# Editing a minibinder against a Pantoea gp53-like protein

The surface covered by the binder was a stretch of β-strands, rich in nonpolar side chains and bordered by loops and several charged residues. It belonged to a gp53-like domain-containing protein from Pantoea, and the sequence used may represent a single domain. All structures and binding outcomes described here came from computation rather than experiment.

Target sequence: NLGLGEAAIRNGITALDSDDGWMSVPVSIGGKVRNIIIQWGTWRSGTTADNYKCNITFPIPFPVKCACVTTSTGVSTPDYEFSSAYRSLRQQVSIGSPGRTGADAHFFIESGDVGHSRCFSWLAIGF

The starting design was a minibinder of 64 residues with two helices: DKSDREEELEALQQAFEEFMEIMKRRFEANRDRRGFSSGEFEEMKRQAEKAFRQLFRVLEEEAQ

Backbone model:
Amino acid sequence: NLGLGEAAIRNGITALDSDDGWMSVPVSIGGKVRNIIIQWGTWRSGTTADNYKCNITFPIPFPVKCACVTTSTGVSTPDYEFSSAYRSLRQQVSIGSPGRTGADAHFFIESGDVGHSRCFSWLAIGF
Amino acid sequence: DKSDREEELEALQQAFEEFMEIMKRRFEANRDRRGFSSGEFEEMKRQAEKAFRQLFRVLEEEAQ
Repeated sequence: NLGLGEAAIRNGITALDSDDGWMSVPVSIGGKVRNIIIQWGTWRSGTTADNYKCNITFPIPFPVKCACVTTSTGVSTPDYEFSSAYRSLRQQVSIGSPGRTGADAHFFIESGDVGHSRCFSWLAIGF
Repeated sequence: DKSDREEELEALQQAFEEFMEIMKRRFEANRDRRGFSSGEFEEMKRQAEKAFRQLFRVLEEEAQ
């Protein structure tokens, strides 16, 4: 198991150590136990449009709310990656208001690149 | 109250440190696979710091 050390397990931390995964850390806040949950994954397109209206679906629902979703472009997958031949591609991701189960996203490509899948990685945190 | 706020900050710092340890182990275990490099680890770290800061703000708002 590469996801958690012994001290983390003793402190009640649980996780799904996966490419799309999560971690839950129980903490005491204001006299109440809350689980701080961090989730991560990769969104991948199935089409070659210049921009995409898409959804991020979290591996598990946040019990209360998602506080933030951040993204990073440049994550490659085995089936698609930015090769050196595509150095001029510019990619942007805008995230809408996140819910408990996911977030709306809009993925923009500055110049069209027909025939290639796109991806971005994301990180969500909440409780 | 300030004591409750300090407790929240400590809890968030602990959660951040545990998350970073998990991600560091994933980075090291997957260095030969696509999508994991030192540059991607540093970007993920920066994004995690941003996300935890936002989480702290949300928790402050709910404590009011």

Each variant was made from the best design so far and compared with it.

## 1. A11L

For A11L, predicted binding to the target was lower. In the binder's first helix, Ala11 had rested against target Val27. Leucine kept that contact and reached target Asn11, Ile13 and Val25, but binder Glu8 lost its packing on target Ile29. The added contacts may have come at the expense of the neighboring fit, and the edit was dropped.

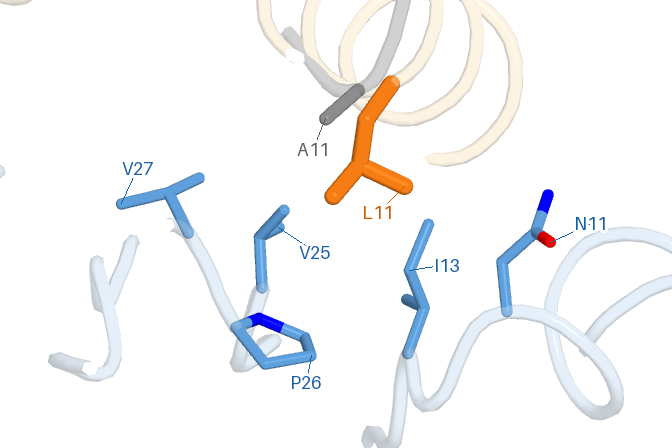
A11L near target Asn11, Ile13, Val25 and Val27, with the old binder laid onto the new pose, the old side chain gray, the new one orange and target residues blue. Only one of the repeated predictions is pictured each time, with dashes for its possible hydrogen bonds; the text goes by what most predictions agree on, which may be fewer bonds.

## 2. E62K

The predicted effect of E62K was strongly unfavorable for binding. Near the end of the second helix, Glu62 had formed salt bridges with target Arg34 and Lys65 and packed on target Phe127. The variant could not be placed reliably on the target, probably because lysine brought a positive charge up to two positive residues. Glutamate stayed.

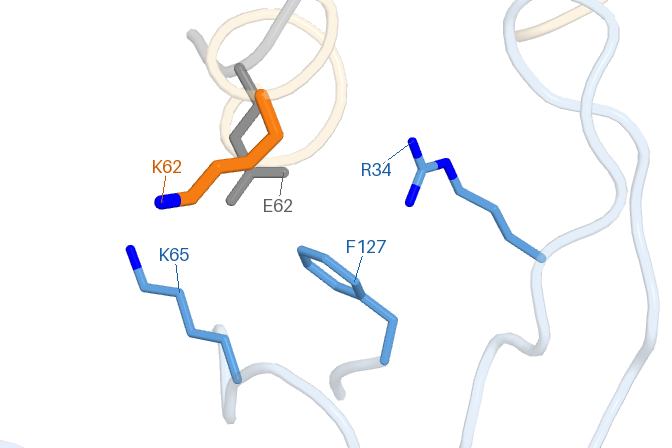
E62K beside target Arg34, Lys65 and Phe127.

## 3. A48M

The A48M variant looked like a step backward in predicted binding. Ala48, in the second helix, had only grazed target Leu123, and methionine left the binding arrangement uncertain. There may have been too little room for a long side chain, so light contact did not necessarily mean a cavity to fill. Alanine was retained.

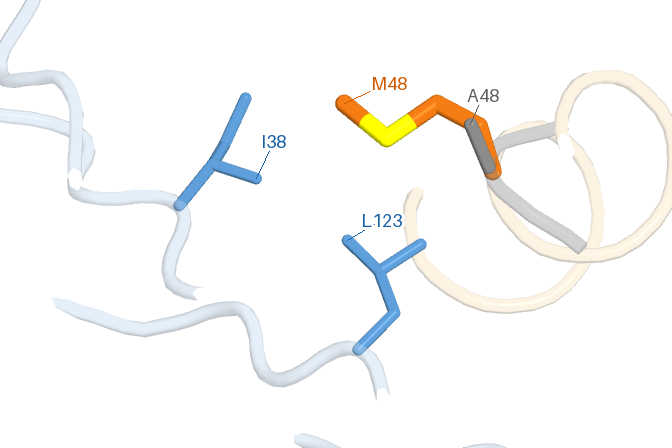
A48M near target Ile38 and Leu123.

## 4. E40P and L59P

For E40P with L59P, predicted binding was lower. Both positions lay in the second helix, where Glu40 had made no consistent target contact and Leu59 had packed on target Ile29 and Phe127. No dependable model of the complex emerged. Proline lacks the backbone hydrogen that a helix uses for bonding, so either edit could have distorted the binder. Neither was kept.

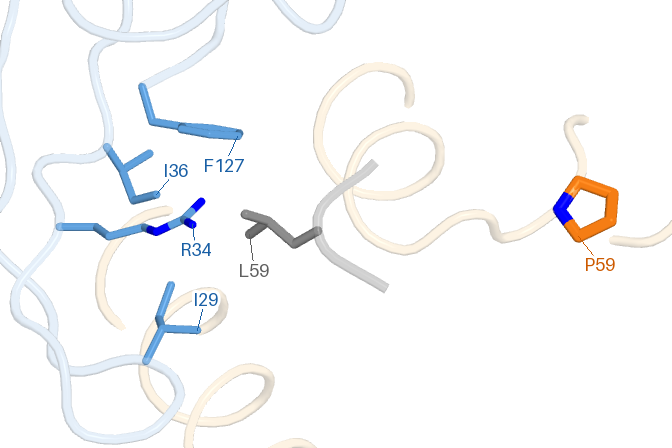
L59P near target Ile29, Arg34, Ile36 and Phe127, with the variant laid onto the earlier design's pose.

## 5. R26K

The predicted effect of R26K on binding was unfavorable. Arg26, in the first helix, had formed salt bridges with both Asp17 and Asp19 in a target loop. Lysine held on to Asp17, touched target Trp40 and hydrogen-bonded to the backbone of target Ser18, but lost Asp19. Arginine's broad charged group probably spanned the two acids better, and it was retained.

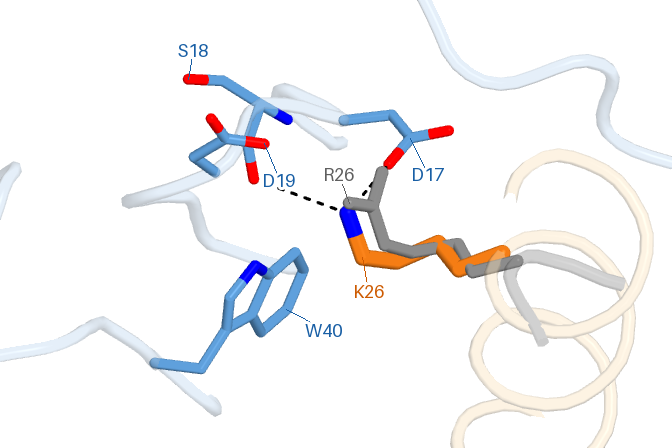
R26K among target Asp17, Ser18, Asp19 and Trp40.

## 6. R34F

The R34F variant looked like an improvement in predicted binding. Binder Arg34, at the end of the first helix, had merely brushed target Ser76, Thr77 and Glu81. Phenylalanine packed on target Thr42 and Cys119 as the binder shifted. Binder Glu8 gained hydrogen bonds to target Ser28 and the Gly31 backbone, while binder Ala11 and Ala15 lost their packing. The benefit may have come from the ring, the new placement or both. This variant became the best design so far.

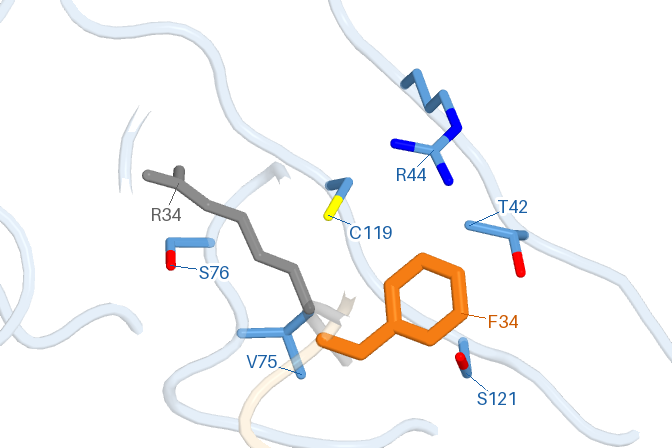
R34F near target Thr42, Ser76 and Cys119, with the old binder laid onto the new pose.

## 7. A11Q

For A11Q, predicted binding held steady. In the shifted arrangement, neither alanine nor glutamine at binder position 11 made lasting contact with the target, which probably explained the tolerance. The edit was not carried forward.

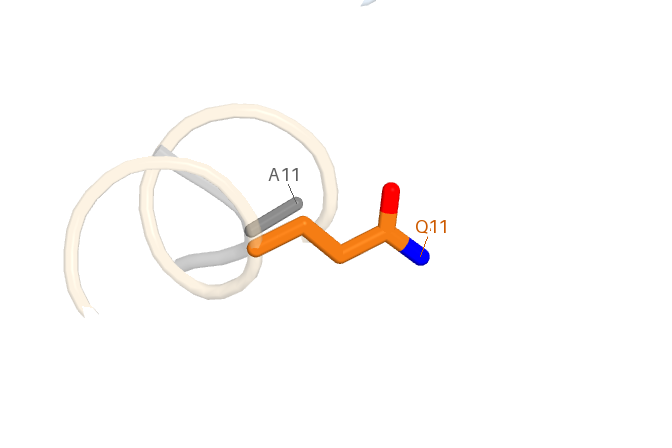
A11Q, with no target residue close enough to be drawn.

## 8. L59I

The predicted effect of L59I was strongly unfavorable for binding. Binder Leu59 had packed on target Ile29, Arg34 and Phe127, whereas the isoleucine variant had no well-defined placement. Isoleucine is the same size as leucine but branches next to the backbone, and it suits helices less well. Shape therefore seemed to matter beyond hydrophobicity, and leucine stayed.

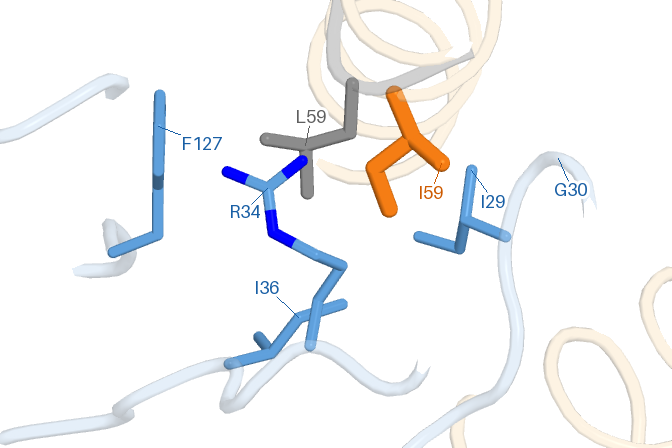
L59I near target Ile29, Arg34, Ile36 and Phe127, with the variant laid onto the earlier design's pose.

## 9. I22F

The I22F variant looked like a step forward in predicted binding. In the best design so far, Ile22 of the first helix had packed only on target Leu2. Phenylalanine lay against target Ala15, Asp17, Met23 and Trp40, suggesting that a broad ring covered this patch better. The binder shifted again, giving up the hydrogen bonds of its Glu8 while its Ala11 and Leu12 regained nonpolar contacts. I22F was carried forward alongside R34F.

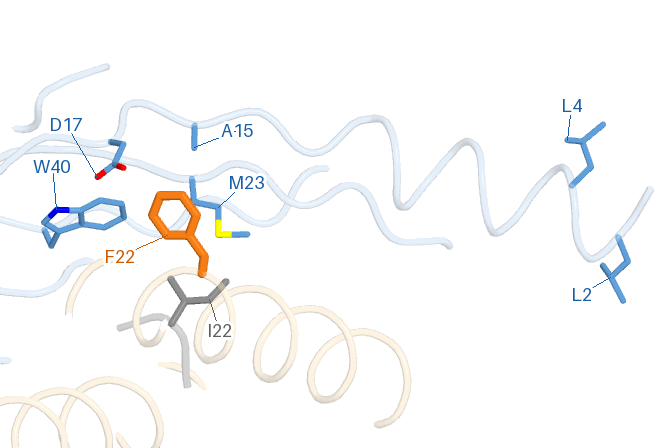
I22F among target Leu2, Ala15, Asp17, Met23 and Trp40.

## 10. E18Q and E62D

For E18Q with E62D, predicted binding was essentially unchanged. In the first helix, Glu18 had packed on target Ile13 and Val25, and glutamine kept only Ile13. Binder Asp62 preserved the salt bridge to target Lys65. Together with E62K, this suggested that negative charge mattered more than length at position 62, although the paired edits could have offset each other. Neither was adopted.

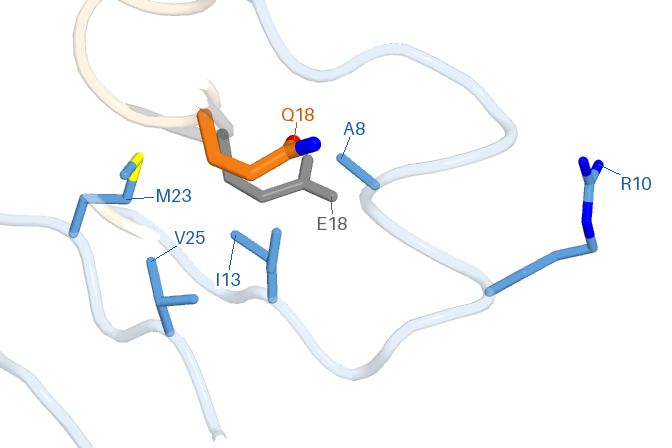
E18Q near target Ile13, Met23 and Val25.

## 11. Q47M

The predicted effect of Q47M on binding was unfavorable. Gln47, in the second helix, had packed on target Thr70. Methionine touched target Cys68, Val69, Thr70 and Ile125, but the binder sat differently. The wider contacts did not explain the decline, though the rearrangement may have cost more than they supplied. Glutamine was retained.

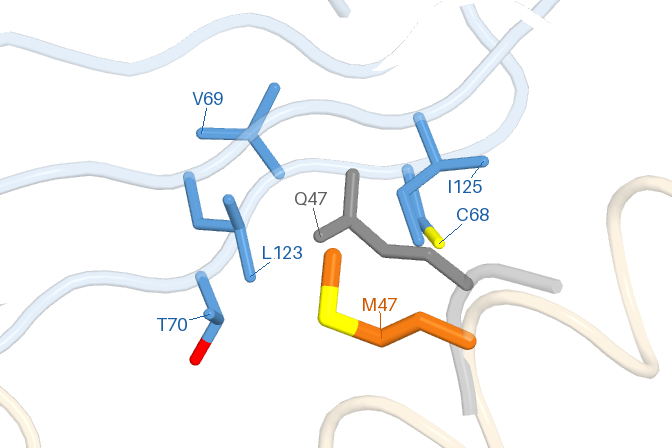
Q47M near target Cys68, Val69, Thr70 and Ile125, with the old binder laid onto the new pose.

## 12. A15W and F19Y

The variant with A15W and F19Y looked like a large step backward in predicted binding. Along the first helix, Ala15 had packed on target Val25 and Ile36, and Phe19 on target Met23, Ile38, Trp40 and Leu123. Trp15 exchanged Ile36 for Ile13, while Tyr19 lost Trp40 and Leu123. The binder shifted, and its Ala11 and Leu12 lost contacts too. Tryptophan's bulk, tyrosine's hydroxyl or both may have disturbed the fit. Both edits were discarded.

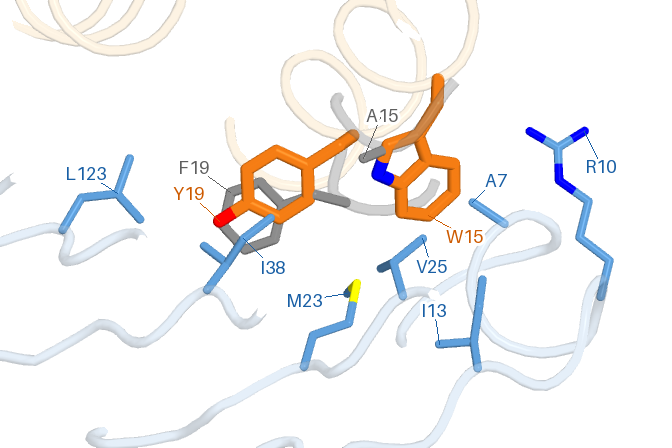
A15W and F19Y near target Ile13, Met23, Val25, Ile38 and Leu123.

## 13. F19R

For F19R, predicted binding was much lower. Binder Phe19 had occupied the nonpolar pocket formed by target Met23, Ile38, Trp40 and Leu123. With arginine, the model gave no trustworthy complex, probably because burying a charge there was costly. Phenylalanine stayed.

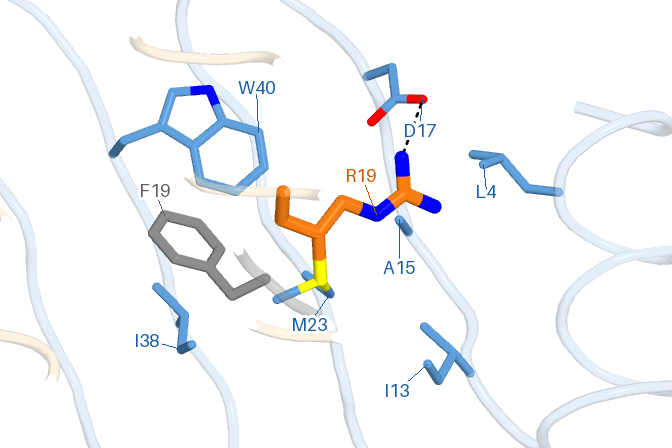
F19R near target Asp17, Met23, Ile38 and Trp40.

## 14. A11S and F19T

The predicted effect of A11S with F19T was unfavorable for binding. Binder Ala11 had packed on target Val27 and Ile29, but serine made no persistent contact. Binder Thr19 reached only Ile38 of the target pocket. The binder shifted, and its Leu12 and Ala15 lost their packing. The polar replacements probably covered the strands poorly, though their effects could not be separated. Neither was kept.

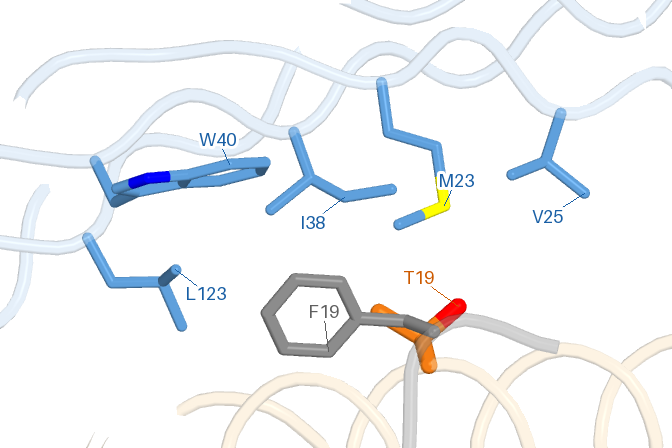
F19T near target Met23, Ile38, Trp40 and Leu123.

## 15. F19W

The F19W variant looked like a major setback in predicted binding. Tryptophan touched the same target residues as phenylalanine, with only modest changes elsewhere, so the contacts did not account for the size of the loss. Taken together, the variants at binder position 19 suggested a pocket closely matched to phenylalanine in size and polarity. The edit was dropped.

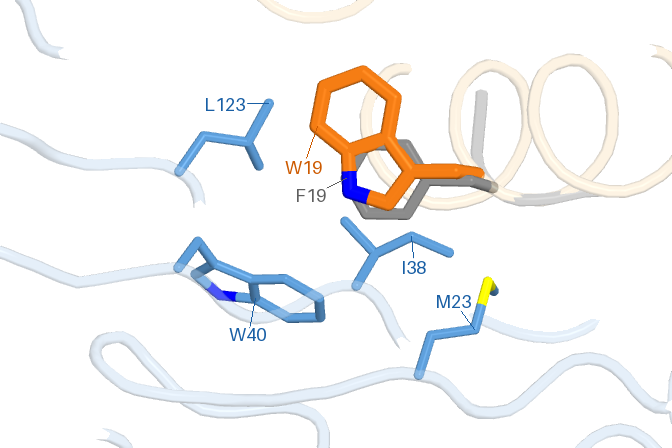
F19W among target Met23, Ile38, Trp40 and Leu123.

## 16. D4L and K50I

For D4L with K50I, predicted binding was higher. Asp4, early in the first helix, had made no regular target contact, whereas leucine packed on target Ile29. In the second helix, Lys50 had scarcely reached target Thr70, whereas isoleucine packed against it. Binder Phe22 also gained target Gly3 and Leu4. Replacing charges with nonpolar side chains plausibly extended the buried surface, but neither edit could be credited alone. Both entered the best design so far.

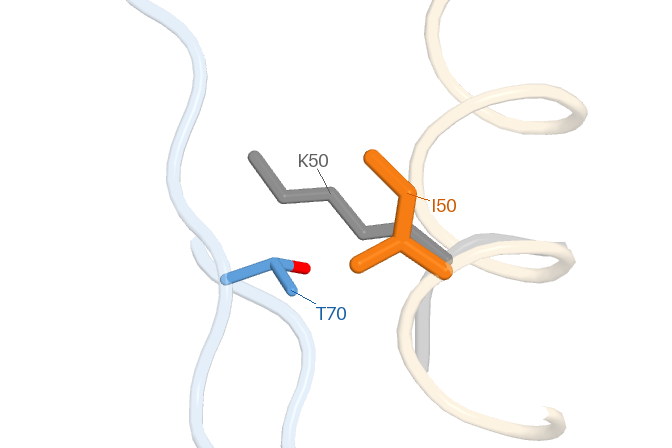
K50I beside target Thr70.

## 17. Q54E

The predicted effect of Q54E on binding was neutral. Both glutamine and the similarly shaped glutamate packed on target Cys68 from the second helix, although binder Val58 lost its contact with target Phe127. The position appeared to tolerate the charge without benefiting from it, and the edit was not adopted.

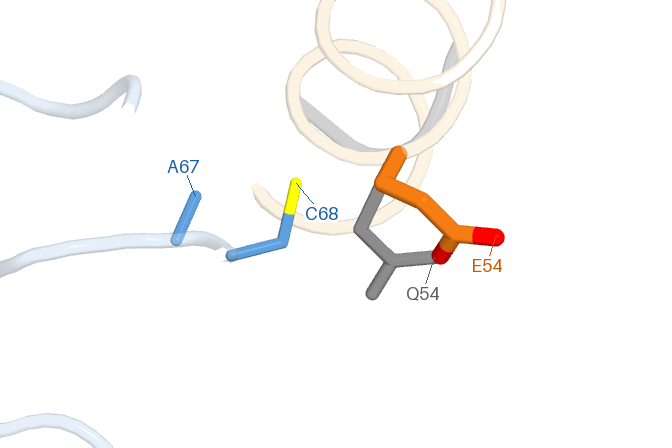
Q54E beside target Ala67 and Cys68.

## The final design

The best design overall was variant 16, which carried D4L, I22F, R34F and K50I. Its predicted binding was far better than that of the starting design, and its interface was modelled with confidence.

Final sequence: DKSLREEELEALQQAFEEFMEFMKRRFEANRDRFGFSSGEFEEMKRQAEIAFRQLFRVLEEEAQ

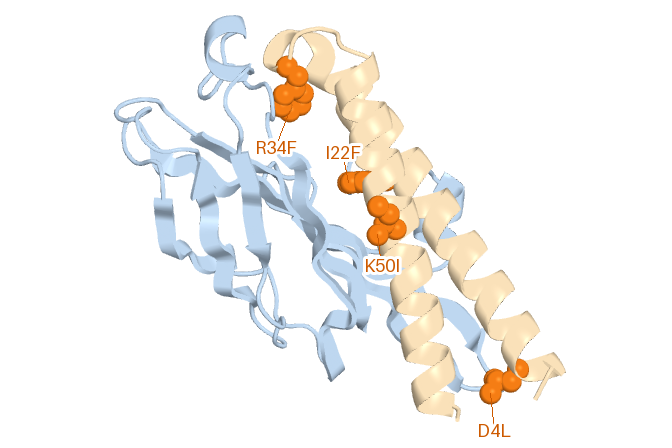
The final complex, with the target pale blue, the binder pale orange and side chains that differ from the start as orange spheres.

## What the predictions favored

The predictions favored a closely fitted nonpolar core. On the binder's first helix, Phe19 filled the pocket of target Met23, Ile38, Trp40 and Leu123, with Phe22 covering the adjoining patch. Small alanines at binder positions 11 and 15 lay against the strands. On the second helix, Ala51, Phe52, Leu55, Val58 and Leu59 covered the surface around target Ile125 and Phe127, though of these only Leu59 was varied.

At the margins, the models preferred arginine at binder position 26, facing target Asp17 and Asp19, and an acidic residue at 62, facing target Lys65. Binder Gln47 hydrogen-bonded to target Thr70 in the final model. Leu4 and Ile50 of the binder were favored as a pair. Binder Phe34 was also favored, although its final partner was target Thr77, suggesting that it had no fixed pocket.

The predictions argued against replacing binder Phe19, reversing the charge at 62, putting methionine at 47 or 48, using isoleucine at 59 or placing prolines in the second helix. They also cautioned against adding bulk simply to gain contacts, since a larger side chain was often accompanied by a poorer fit elsewhere.